Tuning a nanobody against ferredoxin

A proline lying between a cysteine and a valine in a surface loop is the landmark of this site on ferredoxin, a small iron-sulfur electron carrier. Around it are hydrophobic side chains and several acidic ones. Every structure and every verdict on binding here is computed, not measured.

Target: MTHFVTDKCIKCKYTDCVEVCPVDCFYEGKNMLVINPDECIDCGVCIPECPVDAIVTDDSTKDIQDLGDELLTSEQKTFRLFYNINAEYSKKWPQITAKKQPLDTAEEYKEKKDKSIHFNENVEQSNADDY

Starting nanobody: QVQLQESGGGLVQAGGSLRLSCAASGTTVSLDSMGWYRQAPGKQREWVAGIKKSGSLIYADFVKGRFTISRDNAKNTVFLQMNSLKPEDTAVYYCNRHEPGGSLDDAPWGKGTQVTVSS

The predicted pose of the binder on its target:
């Protein structure tokens, strides 16, 4: 069982979860984070750290990957979408290993629902400390 | 080749303390994220505590306040100080490192060190 980041992270990116990840399996896009499912060790410590509860286990989402849309609730469709987004973009986006300031839009979007329409595949300009 | 040698386990009464050591060779403990893991018979290996490359310390909820991870870079060694031990802490304890991009399933595991806590 691994974890993934849902649309609740979009336009917020509080990044508290990054600080507590013992294996640094978070990757950073322009307006959300994603988890690399191959690197995650299933420790669960990131879940309570997210102010918007964006991180969930992949437990039930794996079981719905092959089901048709007519068999899924709206939430299940969103979870399936973001489960797959995490797997794909954790291989494309740069790693984030340190907490950063939330996005300027975070407080505005903190409690907004159904933010998947704002998904942005582009990367943030990184200022990671590597040399 | 990376080699990790755990030591310091033993039999201790509940409420007691032990200090585990993880001596590393073929890697430098200050350059990697290091962690302690444990496995009880018939259970999956579970993460206990970690020290990130940055020096940040992270603990599983079931050990918070009782265990302390540290490292001594001069000795290339990571430690786990275990206080207020409970019978449910009985397990084989392992250390390991996390390489960027690496999976724990592919990591080289040592023999571990047995910790047994009697009631």
């Amino acid at each position: 069982m691994t974890h993934f980041v849902t649309d609740k992270c979009i336009k917020c990116k509080y990044t508290d979860c990054v600080e507590v990840c013992p294996v640094d399996c978070f990757y950073e896009g322009k307006n959300m984070l994603v988890i690399n499912p191959d690197e995650c060790i299933d420790c669960g410590v990131c879940i309570p750290e997210c102010p918007v509860d964006a991180i969930v286990t992949d437990d039930s989402t794996k079981d719905i990957q092959d089901l048709g849309d007519e068999l899924l609730t709206s939430e299940q469709k969103t979870f399936r979408l973001f489960y797959n987004i995490n797997a794909e973009y954790s291989k494309k986006w740069p790693q984030i290993t340190a907490k950063k300031q939330p996005l300027d839009t975070a407080e505005e979007y903190k409690e907004k629902k159904d933010k998947s329409i704002h998904f942005n595949e582009n990367v943030e300009q990184s200022n990671a400390d590597d040399y | 080749q990376v080699q990790l040698q755990e030591s310091g386990g033993g039999l201790v009464q509940a409420g007691g303390s032990l200090r585990l050591s993880c001596a590393a060779s073929g890697t430098t403990v200050s350059l990697d994220s290091m962690g302690w893991y444990r496995q009880a018979p018939g259970k999956q290996r579970e993460w206990v505590a970690g020290i990130k490359k940055s020096g940040s310390l992270i603990y599983a909820d079931f050990v918070k306040g009782r265990f302390t991870i540290s490292r001594d870079n001069a000795k290339n060694t990571v430690f786990l100080q275990m206080n207020s031990l409970k019978p449910e802490d009985t397990a084989v304890y392992y250390c390991n490192r996390h390489e960027p991009g690496g999976s724990l399933d592919d990591a080289p595991w040592g023999k571990g060190t047995q910790v047994t806590v009697s009631s």

Numbering runs sequentially along each chain, without an antibody scheme. In the starting model, the binder's framework Trp47 rests on target Pro22, Ile41, Cys43 and Val45, with CDR2 and CDR3 engaging nearby residues. Replacements are always in the binder, and the residues they contact are the target's.

The first step alters CDR1 by p.Ser33Arg, where serine only grazes Pro22 and Asp24. The predicted grip stays as it was. Arginine finds no steady contact, so a nearby acid evidently does not guarantee a salt bridge.

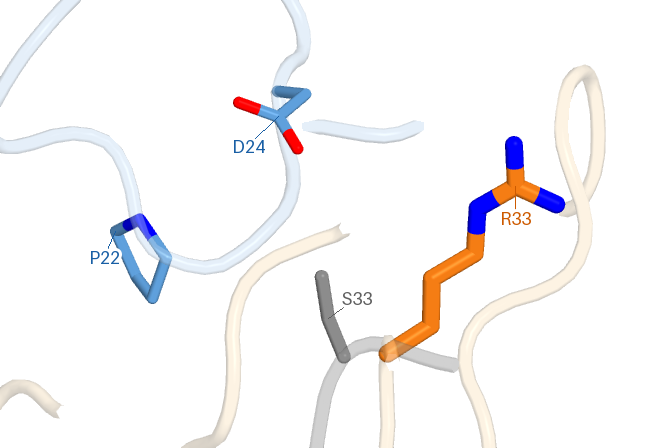
The p.Ser33Arg site beside target Pro22 and Asp24, with the old side chain gray, the new one orange and target residues blue. Dashes in these pictures mark polar contacts in a single prediction; only those that persist from model to model count as bonds in the text.

Next comes p.His98Gln in CDR3, where histidine packs against Val23 and hydrogen-bonds to its backbone. Compared with the running best, it is predicted to preserve affinity. Glutamine leans on Pro22 instead and binder Ile58 picks up Val45, while binder Gly101 loses its bond to Glu39 and binder Leu104 leaves Ile41. Gains and losses may cancel, and histidine stays.

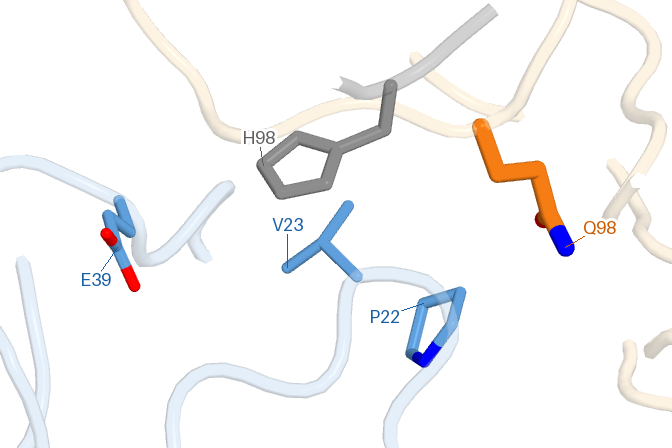
The p.His98Gln site with target Pro22, Val23 and Glu39.

The following step combines p.Ser56Gln, p.Ile58Ala and p.Ser103Gly. In CDR2, Ser56 brushes Glu19 and Ile58 packs against Val20 and Pro22, while CDR3's Ser103 brushes Asp38. Predicted binding suffers greatly. No reliable docked arrangement emerges; shrinking the hydrophobic Ile58 is a plausible cause, but it is not tested alone.

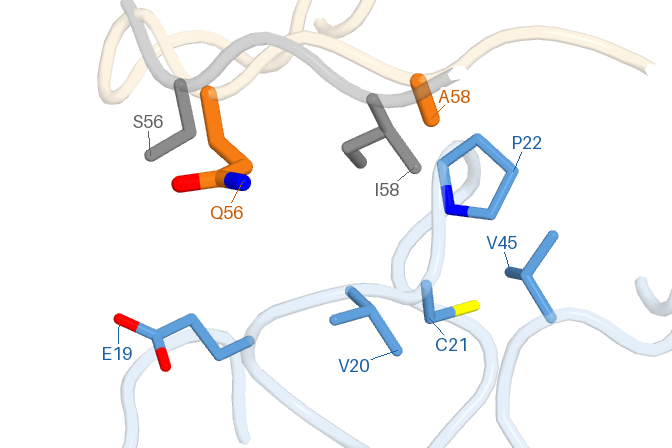
The p.Ile58Ala and p.Ser56Gln sites with target Glu19, Val20, Pro22 and Val45.

With p.Tyr59Phe, a CDR2 tyrosine that just reaches Val45 loses its hydroxyl. According to the prediction, this variant binds no differently from the running best. Phenylalanine makes the same glancing contact, suggesting the hydroxyl adds little. It is not kept.

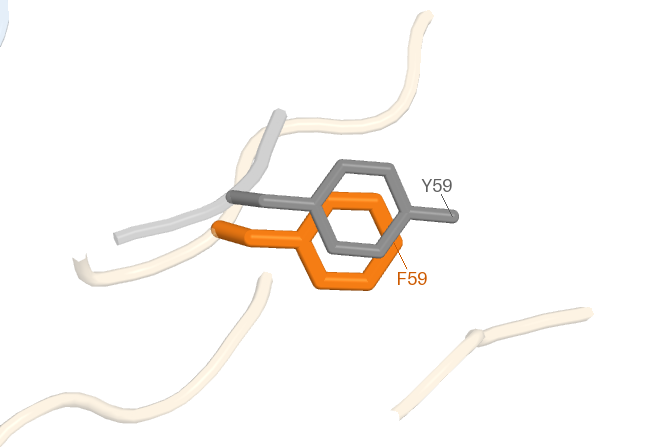
The p.Tyr59Phe site, with no target residue close enough to draw.

Now p.Gly101Ser alters a CDR3 glycine whose backbone hydrogen-bonds to Glu39. The modelled grip loosens. Serine has no lasting contact, and the bond is gone. Perhaps the loop sits best with glycine's flexibility, although the same bond vanished without net cost with Gln98.

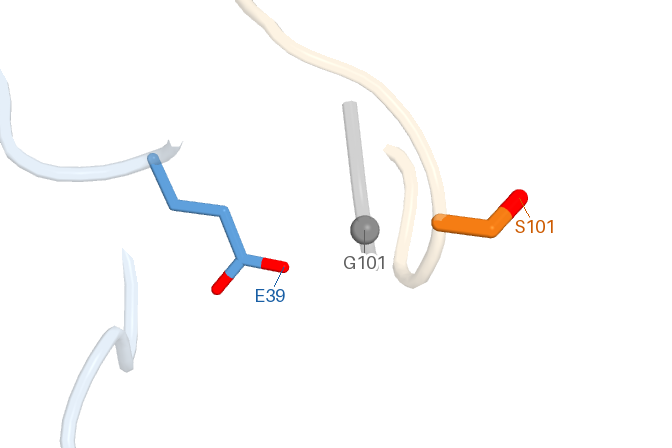
The p.Gly101Ser site with target Glu39.

The next step joins p.Lys52Leu, p.Ile58Tyr and p.His98Tyr. CDR2's Lys52 forms a salt bridge with Asp24 and hydrogen-bonds to the backbone of Val18 and Cys21, Ile58 covers Val20 and Pro22, and His98 holds Val23. The set is predicted to reduce affinity sharply. The model cannot place this binder with confidence. Leucine cannot supply lysine's charge or side-chain hydrogen bonds, and the tyrosines may crowd the loop, but their effects cannot be separated.

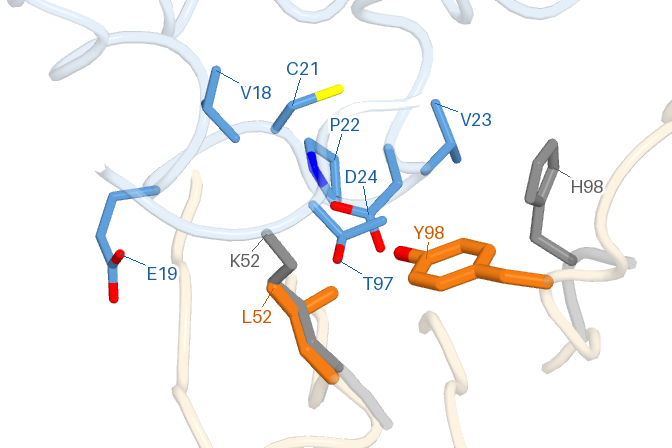
The p.Lys52Leu and p.His98Tyr sites, laid onto the earlier design's pose, with target Val18, Cys21, Val23 and Asp24.

Then p.Tyr59Leu removes the ring that skims Val45. Computed binding is essentially unaffected. Leucine has no steady contact, so position 59 appears peripheral, and the running best is unchanged.

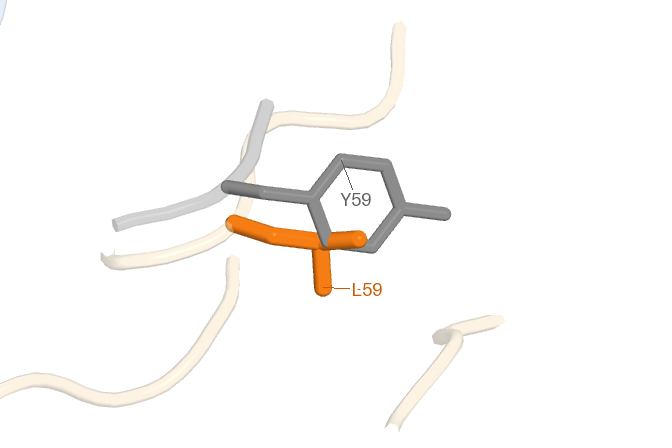
The p.Tyr59Leu site, with no target residue near enough to show.

Another step brings p.Ser33Leu, p.Ile58Trp and p.His98Val, replacing the light touch on Pro22 and Asp24, the packing on Val20 and Pro22, and the hold on Val23, respectively. The prediction has this variant binding far worse than the running best. It yields no trustworthy pose. Tryptophan may be too bulky for isoleucine's place, and valine lacks histidine's polar side chain, though neither is isolated.

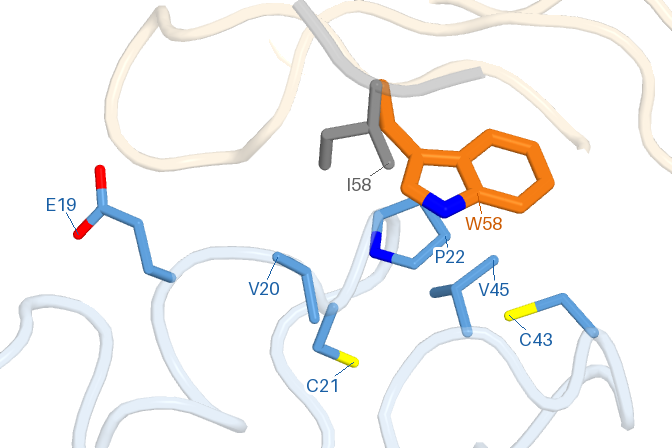
The p.Ile58Trp site, laid onto the earlier design's pose, with target Val20, Pro22 and Val45.

CDR1 is then altered by p.Thr28Ile, at a threonine with no regular target contact. The expected grip remains about the same. Isoleucine does not engage the target either, so its extra hydrophobicity presumably goes unused. Threonine stays.

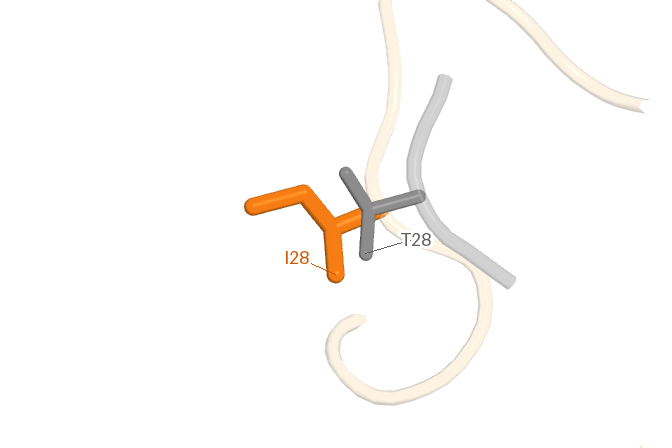
The p.Thr28Ile site, with no target residue within drawing range.

On its own, p.Ser33Leu enlarges the serine that grazes Pro22 and Asp24. It is predicted to preserve affinity. Leucine packs against Val23 and Asp24, yet earns no place in the running best; possibly covering a carboxylate offsets the hydrophobic gain. This points toward positions 58 and 98 as the trouble in the earlier combination containing it.

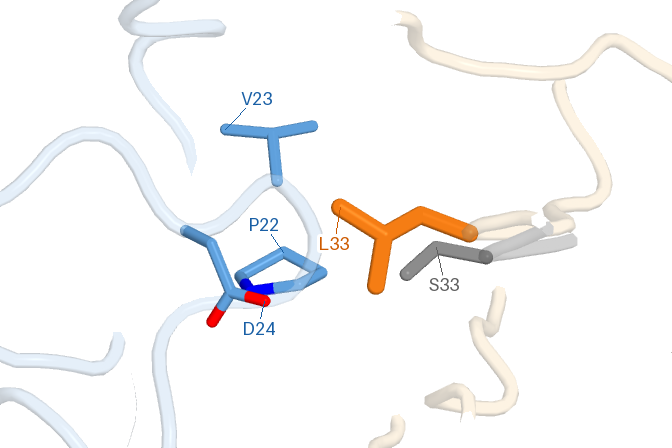
The p.Ser33Leu site with target Pro22, Val23 and Asp24.

Next are p.Ser33Val, p.Gly101Asn and p.Leu104Tyr. Ser33 lies at the edge of Pro22 and Asp24, Gly101 bonds to Glu39, and CDR3's Leu104 packs against Ile41. Modelled binding suffers. Valine only skims Pro22, Val23 and Asp24, asparagine keeps the backbone bond to Glu39, and tyrosine retains Ile41 while adding a backbone-to-backbone hydrogen bond with Asp38. These contacts do not explain the decline, though losing glycine is a suspect shared with the Ser101 variant.

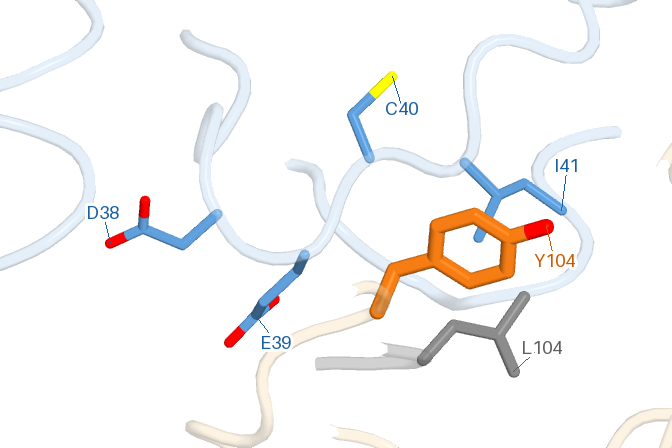
The p.Leu104Tyr site with target Asp38, Glu39 and Ile41.

The next step groups p.Ile58Gly, p.Tyr59Leu and p.Gly102Asp. Ile58 sits on Val20 and Pro22, whereas Tyr59 only brushes Val45 and CDR3's Gly102 brushes Glu39. According to the prediction, this variant binds much worse than the running best. No convincing complex forms in the model. Since Leu59 was tolerated alone, the likelier causes are stripping away the Ile58 side chain or putting an acid near Glu39.

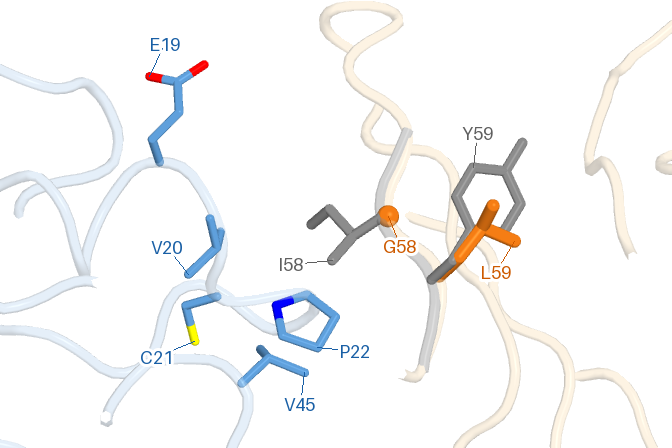
The p.Ile58Gly and p.Tyr59Leu sites with target Val20, Pro22 and Val45.

CDR3 is now altered by p.Pro100Lys, where proline has no steady contact. The predicted grip tightens, and this becomes the running best. Lysine packs against Tyr27, a strand residue. Its long aliphatic stem probably suits the aromatic ring and its charge the acidic surroundings, while removing proline may also free the loop.

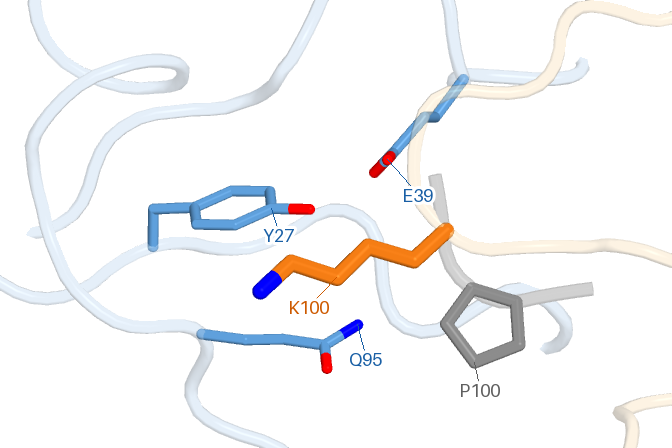
The p.Pro100Lys site with target Tyr27, Glu39 and Gln95.

On that background come p.Lys52Tyr, p.Lys100Trp and p.Gly101Tyr. Lys52 engages Asp24 and the backbone of Val18 and Cys21, Lys100 lies on Tyr27, and Gly101 bonds to Glu39. Together they are predicted to reduce affinity drastically. The binder's position becomes uncertain. Lost positive charge and added bulk could both contribute, and no single replacement can be blamed.

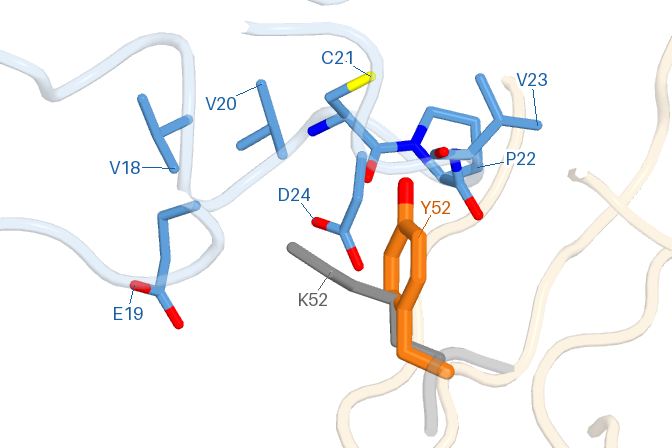
The p.Lys52Tyr site, laid onto the earlier design's pose, with target Val18, Cys21 and Asp24.

Another step combines p.Leu31Asp, p.Ser33Pro and p.Gly102Lys. CDR1's Leu31 has no steady contact, Ser33 grazes Pro22 and Asp24, and Gly102 grazes Asp38 and Glu39. Computed binding improves, and all three are carried forward. Asp31 stays clear of the target, Pro33 packs against Val23, and Lys102 only brushes the same acids. Proline may stiffen CDR1 and lysine may add long-range attraction, but the credit belongs to the set.

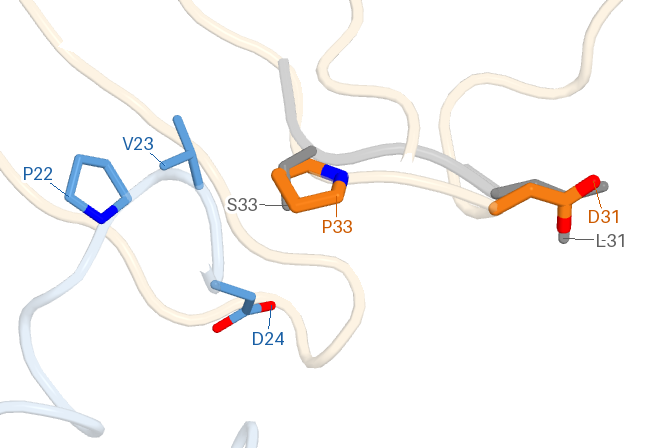
The p.Ser33Pro and p.Leu31Asp sites with target Pro22, Val23 and Asp24.

That leaves the overall best carrying p.Leu31Asp, p.Ser33Pro, p.Pro100Lys and p.Gly102Lys. It is predicted to bind far better than the start, with moderate confidence in the modelled interface.

Final nanobody: QVQLQESGGGLVQAGGSLRLSCAASGTTVSDDPMGWYRQAPGKQREWVAGIKKSGSLIYADFVKGRFTISRDNAKNTVFLQMNSLKPEDTAVYYCNRHEKGKSLDDAPWGKGTQVTVSS

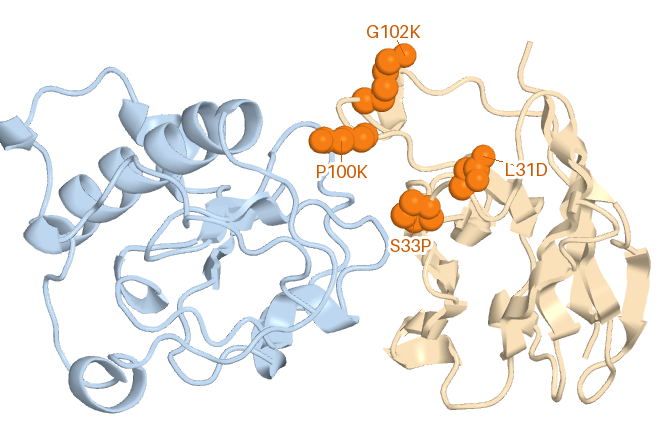
The whole final complex, with the target pale blue, the binder pale orange and side chains that differ from the start as orange spheres.

The predictions favor a binder that covers the hydrophobic patch around target Pro22. In the final model, binder Trp47, never varied, spans Pro22, Ile41, Cys43 and Val45. Medium-sized aliphatic side chains flank it, Ile58 on Val20 and Pro22 and Leu104 on Ile41, while Pro33 and His98 rest on Val23.

Around that patch, they favor well-placed lysines and backbone hydrogen bonds. Binder Lys52 pairs with Asp24 and bonds to the backbone of Val18, Glu19 and Thr97, and Lys100 lies against Tyr27 and Gln95. The backbone of binder Gly101 bonds to Glu39, and Ser103 bonds to the backbone of Asp38.

They argue against replacing Gly101, and against combinations that resize Ile58 or remove Lys52, although those two were never changed alone. The replacements at binder positions 28 and 59 offer no predicted gain, and neither does arginine or leucine at 33.